# A nanobody interface with archaeal cell division control protein 48

The starting design is a nanobody (VHH) that sets all three CDRs against a patch of strands and loops on its target, cell division control protein 48, an archaeal member of the AAA family. Every structure and change in binding described here is computed, not measured.

Target sequence: GPMANSSVELRVSEAYPRDVGRKIVRIDRQTAARLGVEVGDFVKVSKGDRSVVAVVWPLRPDDEGRGIIRMDGYLRAALGVTVGDTVTVEKAE

Starting design: QLQLVESGGGLVQAGGSMRLSCAASRNISLDIMGWHRQAPGKQRELVAKIYDDYTIYADSVKGRFTISRDNTKNTVYLQMNSLKVEDTAVYYCAAIDPNVIRLYWGQGTQVTVSS

Folding the sequences together gives this model.
């Protein structure tokens, strides 16, 4: 079978304005490498018993290394989280 | 629902050029669009992708291939220059629709580069 994918914990931040209404999340290059994902791959984002699937997009360079995941209010509501909460992220198939 | 139809493949001599087209059944400006290829006996590999104002290329084609998009025609292109025998493959158009979290593929078009 395939190798087990890693997971990471990231701090929720607001989406960039142009992302609102899209089912995307933005993570930095370091995090994408840890998860084994590229732009366009799917990730599962989880908090407690709730999870969502979203498409990976890149954070802007000035957000690199901050340990954040940017997602819009619709995704945050689906997870039951607010800005500043921690979520778990893993590659989805 | 999204349908992708590739065209433009065929036989070309090494050193030559060819342009592939991918006609989409709807507006694709918000999708991640890409070209992949699969040579005989090999796994399908990314060739190029375009999203927003960005393009990404596989190292093996960088400088020789250009992906572009025509918003008025819902069409994505792959301009292939300085073709090599190792570029021989079936080329597939792909789209990722982030609104419904789905990956769509075209039927593929054969590109054969002869020496």
């Amino acid at each position: 079978g395939p190798m087990a994918n890693s997971s990471v914990e990231l701090r929720v931040s607001e989406a960039y304005p142009r992302d609102v209404g899209r089912k995307i999340v933005r993570i930095d290059r370091q995090t994408a490498a840890r998860l084994g994902v590229e732009v366009g791959d799917f990730v599962k984002v989880s908090k407690g018993d709730r999870s969502v699937v979203a498409v990976v997009w890149p954070l802007r360079p000035d957000d690199e290394g901050r340990g954040i995941i940017r997602m819009d209010g619709y995704l945050r509501a689906a997870l039951g989280v607010t800005v500043g909460d921690t979520v778990t992220v893993e590659k989805a198939e | 629902q999204l349908q992708l139809v590739e065209s433009g493949g065929g036989l070309v001599q090494a050193g030559g050029s060819m342009r592939l087209s991918c006609a989409a059944s709807r507006n694709i400006s918000l999708d991640i669009m890409g070209w992949h290829r699969q040579a005989p006996g090999k796994q399908r590999e990314l060739v190029a992708k375009i999203y927003d104002d960005y393009t990404i290329y596989a190292d093996s084609v960088k400088g020789r291939f250009t992906i572009s998009r025509d918003n008025t025609k819902n069409t994505v292109y792959l301009q292939m220059n300085s073709l090599k025998v190792e570029d021989t493959a079936v080329y597939y158009c792909a789209a990722i629709d982030p609104n419904v979290i789905r990956l769509y593929w075209g039927q593929g078009t054969q590109v054969t580069v002869s020496s």

Numbering runs sequentially along each chain and follows no antibody scheme. The binder's I32 and Y51 rest on target V39 and W57, while CDR3 covers the region around target K23, F42 and V55. Salt bridges join binder K49 to target E38 and binder D52 to target R18. Each candidate mutates the best binder so far, called the working design, and is compared with it.

## The surface around target V39 and W57

The first candidate, I32T/K49D, replaces an isoleucine lying against target V39 and W57 and a lysine that pairs with E38 and hydrogen-bonds to the V39 backbone. It comes out far behind in the prediction, with no reliable pose. Aspartate may repel target E38, while threonine offers less nonpolar surface.

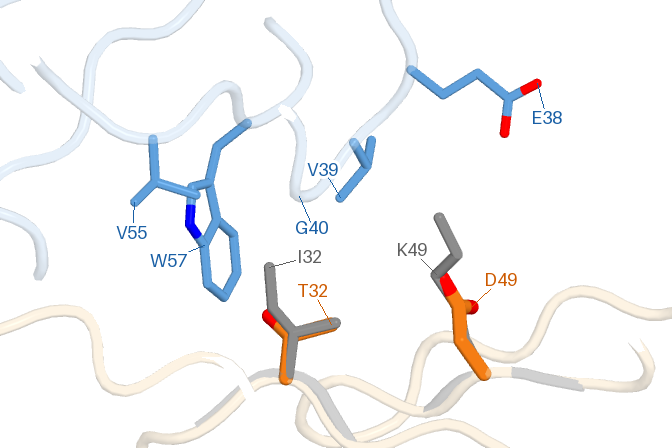
I32T/K49D overlaid on the earlier pose, with old side chains in gray, new ones in orange and target residues, including E38, V39 and W57, in blue. Each close-up shows one of several predicted models, with close polar atoms joined by dashes; only those that persist from model to model count as bonds in the text.

K49M alone exchanges the partner of target E38 and V39 for an uncharged chain of similar length. It is predicted to be damaging. The binder cannot be placed with confidence, plausibly because methionine lacks the ammonium group that makes both polar contacts.

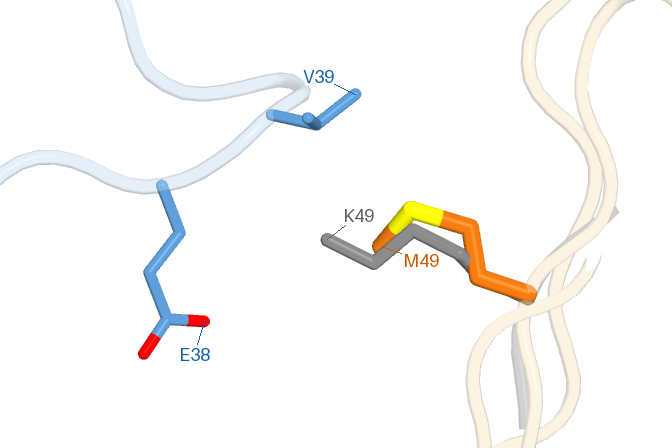
K49M beside target E38 and V39.

D52Y/P98D/I101M spans two loops. D52 meets target R18 and W57; P98 touches target I24 and V55 and shares a backbone hydrogen bond with K23; I101 lies against target K23, F42, V53 and A54. The candidate falls behind in the prediction, and without a dependable pose no single mutation can be blamed.

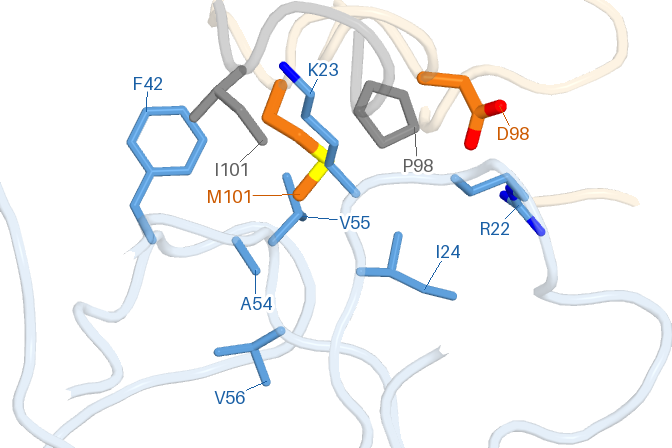
P98D and I101M overlaid on the earlier pose near target K23, I24 and F42.

I32T by itself puts a small polar residue where isoleucine meets target V39 and W57. The predicted effect is damaging and the pose uncertain, probably through loss of hydrophobic contact. The setback is smaller than for I32T/K49D, suggesting that K49D carries a cost of its own.

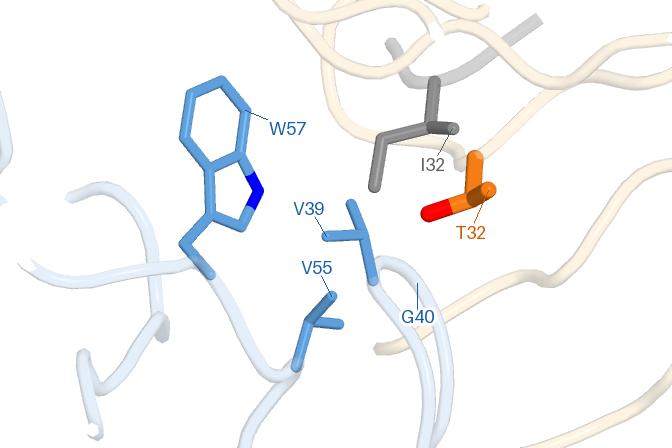
I32T beside target V39, G40, V55 and W57.

Y51S/N99D removes a ring that rests on target V39, W57 and P58, and adds charge where N99 grazes target G21, R22 and K23. The prediction places it behind and yields no trustworthy pose. Lost aromatic packing is a likely cause, although N99D may contribute.

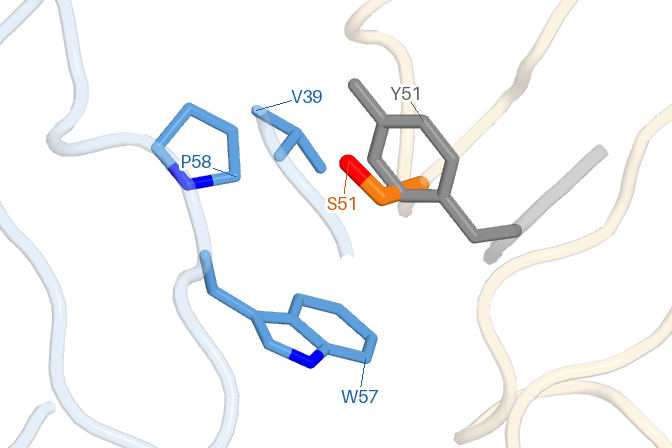
Y51S beside target V39, W57 and P58.

## The target's R22 loop and neighbouring strands

I32Q/N99E/I101W alters the contact with target V39 and W57, the light touch on the R22 loop, and the packing beside F42. This combination is predicted to be damaging. No clear pose emerges; added polarity at binder position 32 and added bulk at 101 are both plausible reasons.

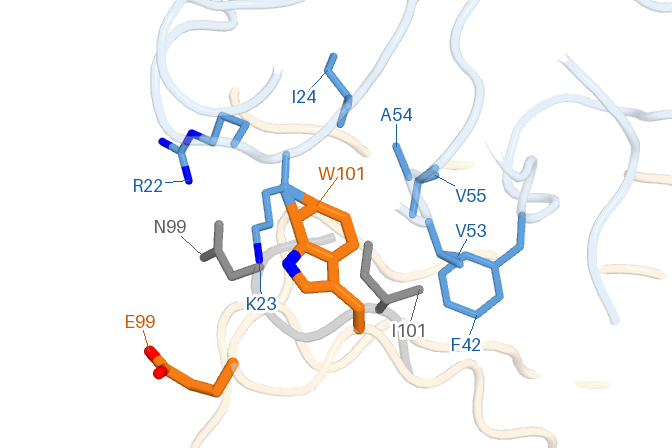
I101W and N99E near target R22, K23, F42 and V55.

L30Y changes a CDR1 residue that holds target R22 through a backbone hydrogen bond. It is predicted to be tolerated, with no real gain, and is not kept. The bond persists, as expected of a main-chain contact, and the tyrosine now also leans on R22.

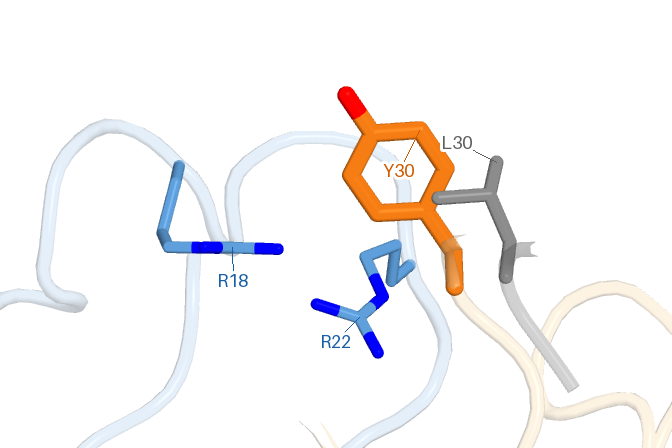
L30Y beside target R18 and R22.

N99L substitutes a hydrophobic residue for the asparagine skimming target G21, R22 and K23. It comes out about level in the prediction, so the working design stands. Leucine settles against target R22, but binder P98 loses target V55 and binder I101 loses target V53, which may cancel the benefit.

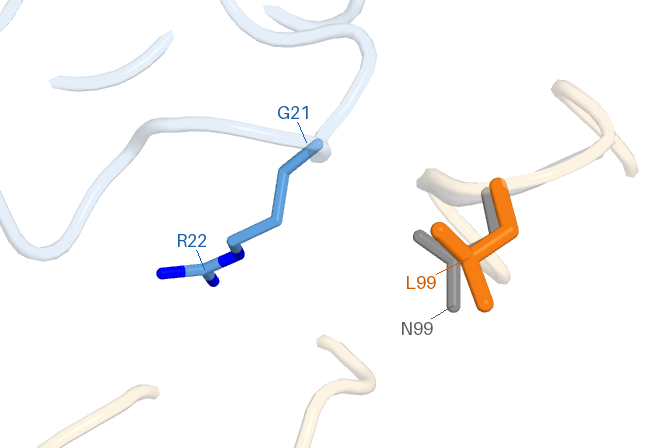
N99L beside target G21 and R22.

N99S/I101V shortens both that asparagine and the isoleucine lying on target K23, F42, V53 and A54. It comes out far ahead in the prediction and becomes the working design. S99 only brushes target K23, whereas V101 keeps the isoleucine's partners and adds V55. Target W57 also gains a hydrogen bond from binder D52 and contact with P98. Smaller side chains may let the binder seat more closely, though the credit belongs to the pair.

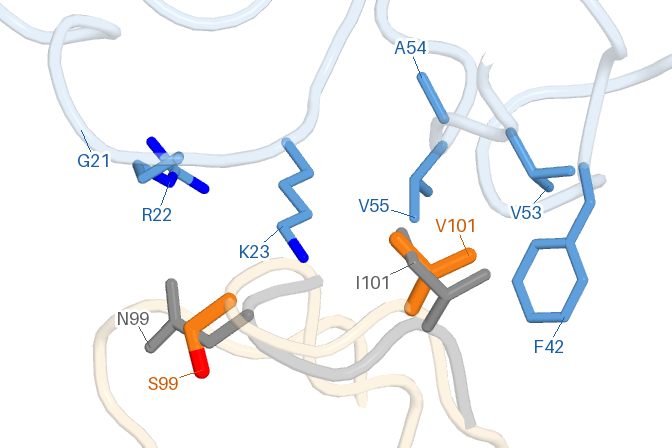
I101V and N99S near target K23, F42, V53, A54 and V55.

Y51I/P98Q/V101W replaces the ring on target V39, W57 and P58, the proline on target K23, I24, V55 and W57, and the valine beside target F42. It is predicted to be severely damaging, and its placement is unresolved. A lost ring, a looser CDR3 and crowding by tryptophan could each contribute.

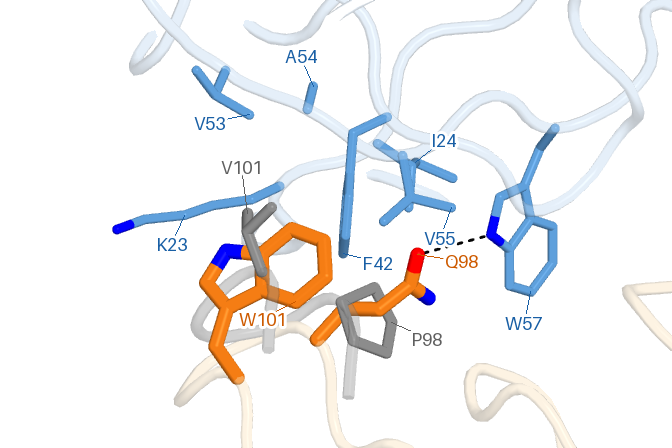
P98Q and V101W near target K23, I24, F42, V55 and W57.

## Target W57 and the nearby arginines

D52Y alone removes the carboxylate that pairs with target R18 and hydrogen-bonds to W57. The prediction puts it far behind. The tyrosine lies on target R22 in a shifted pose, where binder I32 trades target V39 and W57 for V55 and binder L30 loses its bond to R22. New contacts from binder Y51 apparently cannot compensate. A small acid seems better suited to this arginine-rich edge.

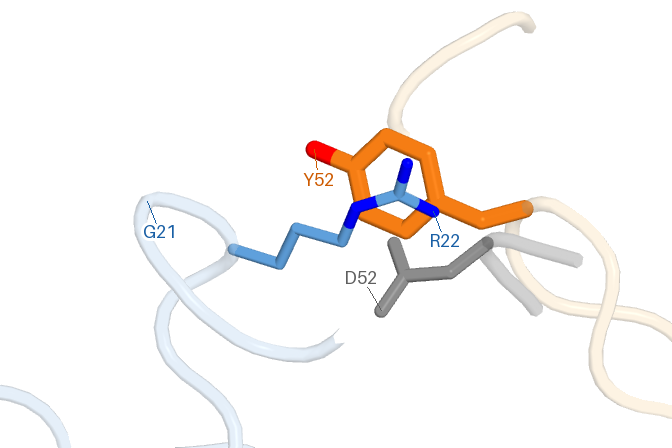
D52Y near target G21 and R22, with the earlier binder overlaid on the candidate's pose.

I32L moves the branch point of the side chain touching target V39 and W57. It is predicted to be advantageous and is carried forward. Leucine has the same partners, and binder P98 loses its contact with target W57, so the contacts do not explain the gain. A better fit of shape is possible.

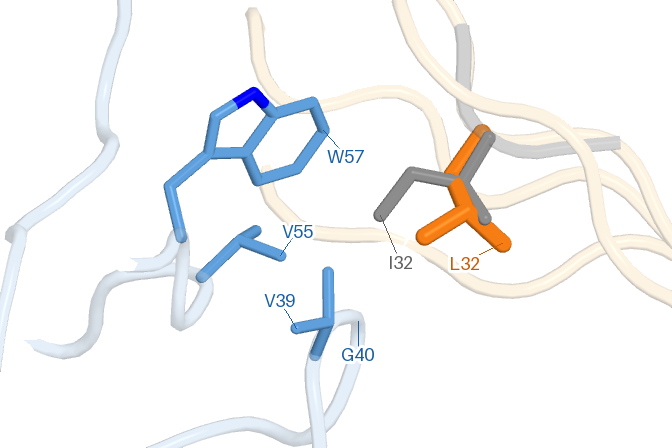
I32L beside target V39, G40, V55 and W57.

L32I/S99N/R102K restores the starting residues at the contact with target V39 and W57 and beside target K23, and replaces an arginine that grazes target F42. It trails far behind in the prediction. Contacts change little, except that N99 again brushes target G21 and R22. Undoing I32L presumably accounts for some of the loss.

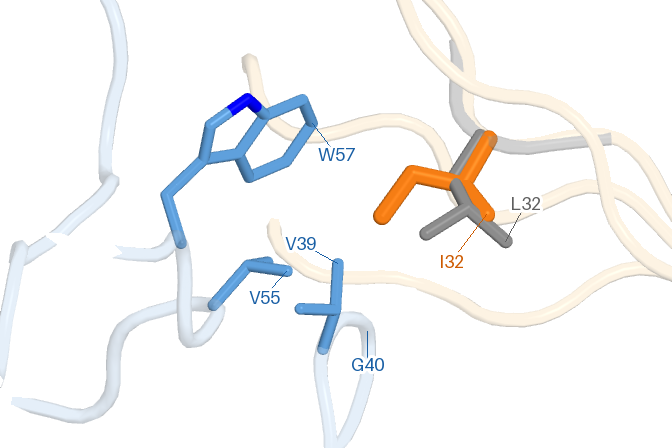
L32I beside target V39, G40, V55 and W57.

## The flanks of the site

P98D/R102L replaces the proline that bonds to the target K23 backbone and rests on I24, along with the arginine near target F42. The predicted damage is large, and no pose is convincing. Proline may hold CDR3 in shape for that bond, although it is never mutated alone.

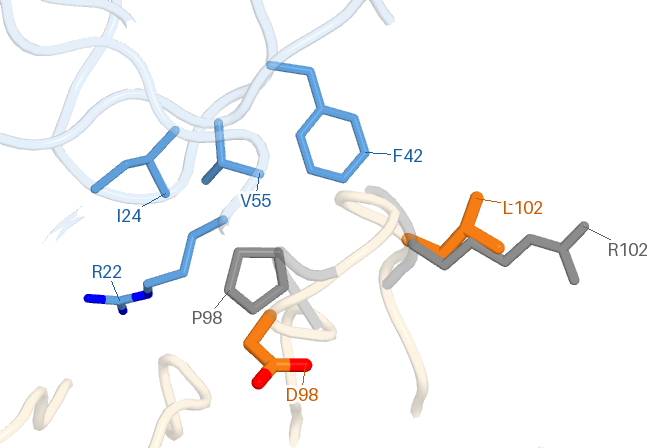
P98D/R102L overlaid on the earlier pose near target R22, I24, F42 and V55.

L30D/D52F/S99G changes the residues hydrogen-bonded to target R22 and W57 and the serine next to target K23. This candidate comes out far behind in the prediction. It adopts a different pose, with D30 forming salt bridges to target R18, R26 and R60, F52 lying on target R60 and P61, and G99 grazing target R22. The new charge pairs seem a poor exchange for the earlier arrangement.

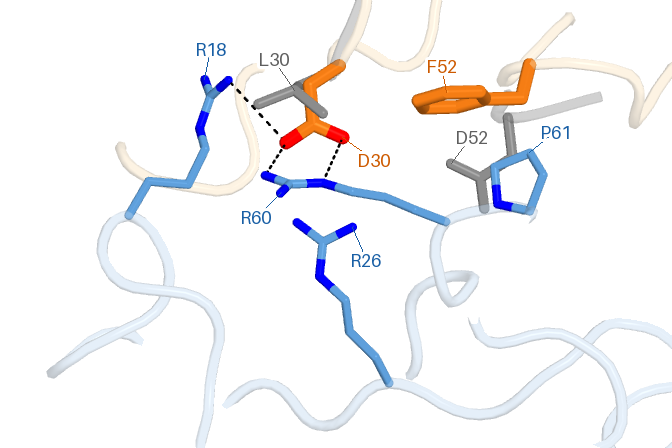
L30D and D52F near target R18, R26, R60 and P61, with the earlier binder overlaid on the candidate's pose.

L30D/V101I/R102K alters the backbone partner of target R22, the valine reaching from target K23 to V55, and the arginine by target F42. It is predicted to be strongly damaging. D30 keeps the backbone bond and D52 gains a salt bridge to target R26, but I101 misses target V55 and K102 has no steady partner. This fits a preference for valine at 101 without isolating it.

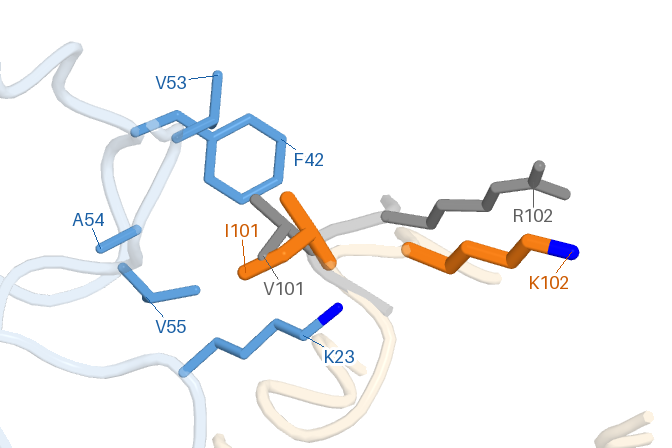
V101I and R102K near target K23, F42, V53, A54 and V55.

L32I/K49H replaces the leucine on target V39 and W57 and the lysine paired with target E38. The prediction leaves it far behind. H49 bonds to the target V39 backbone and touches V39 and W57, but the salt bridge is gone. The pose shifts, taking binder I32 and Y51 off V39. Shorter and mostly neutral, histidine probably substitutes poorly for lysine, adding to the cost of L32I.

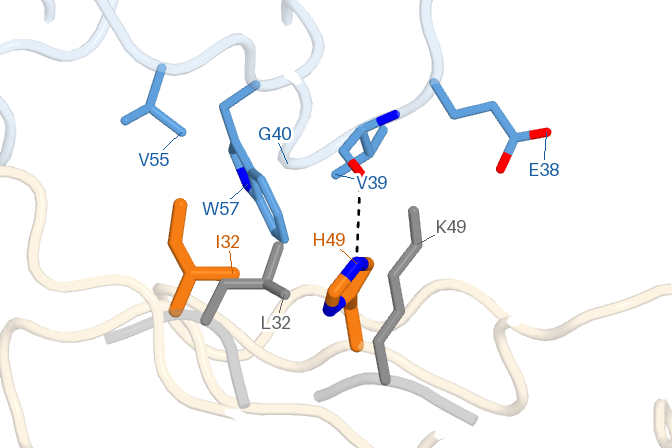
L32I/K49H near target E38, V39 and W57.

D53E/Y54G/I96V changes two CDR2 residues without steady target contacts and trims an isoleucine now resting on target F42 and V55. It comes out ahead in the prediction and becomes the working design. Binder E53 forms a salt bridge with target R26, V96 keeps both partners, and binder I56 meets target V39, while G54 makes no lasting contact. Glutamate's longer reach is a plausible reason, but the mutations are not separated.

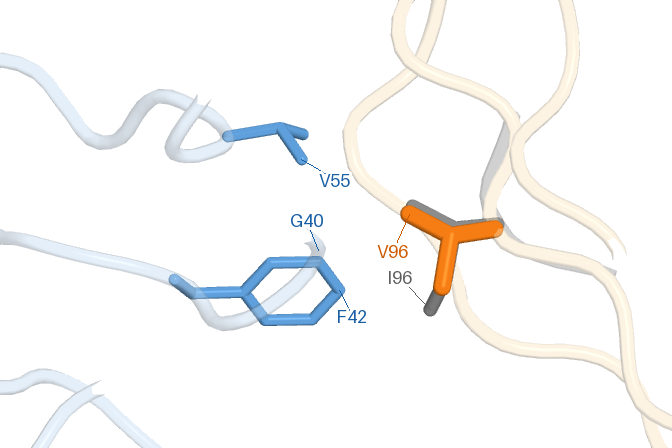
I96V beside target G40, F42 and V55.

## The interface as a whole

The best design overall carries I32L/D53E/Y54G/I96V/N99S/I101V. It comes out far ahead of the start in the prediction, with a confidently modelled interface.

Final design: QLQLVESGGGLVQAGGSMRLSCAASRNISLDLMGWHRQAPGKQRELVAKIYDEGTIYADSVKGRFTISRDNTKNTVYLQMNSLKVEDTAVYYCAAVDPSVVRLYWGQGTQVTVSS

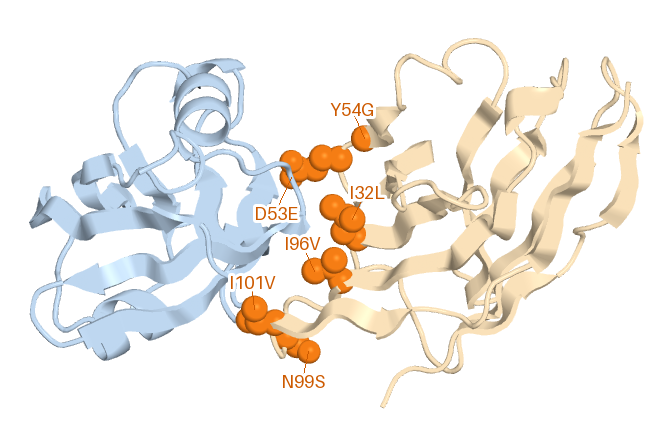
The final complex, with the target in pale blue, the binder in pale orange and side chains that differ from the start as orange spheres.

The predictions favor a closely fitted hydrophobic centre: binder L32 and an aromatic Y51 on target V39 and W57, compact valines at binder positions 96 and 101 on target F42 and V55, and binder P98 bonded to the target K23 backbone. Around it they favor complementary charges, with binder K49 facing target E38, and the binder's acidic D52 and E53 facing target R22 and R26 in the final model. Binder position 30 tolerates tyrosine and 99 tolerates leucine, though the best design has leucine at 30 and serine at 99. Support for the choices at 51, 53, 96, 98 and 101 comes only from combined mutations.

The predictions argue against removing the charge at binder position 49 or 52 and against a polar residue at 32. With less certainty, they also disfavor losing the ring at 51, replacing the proline at 98 or putting a bulky side chain at 101.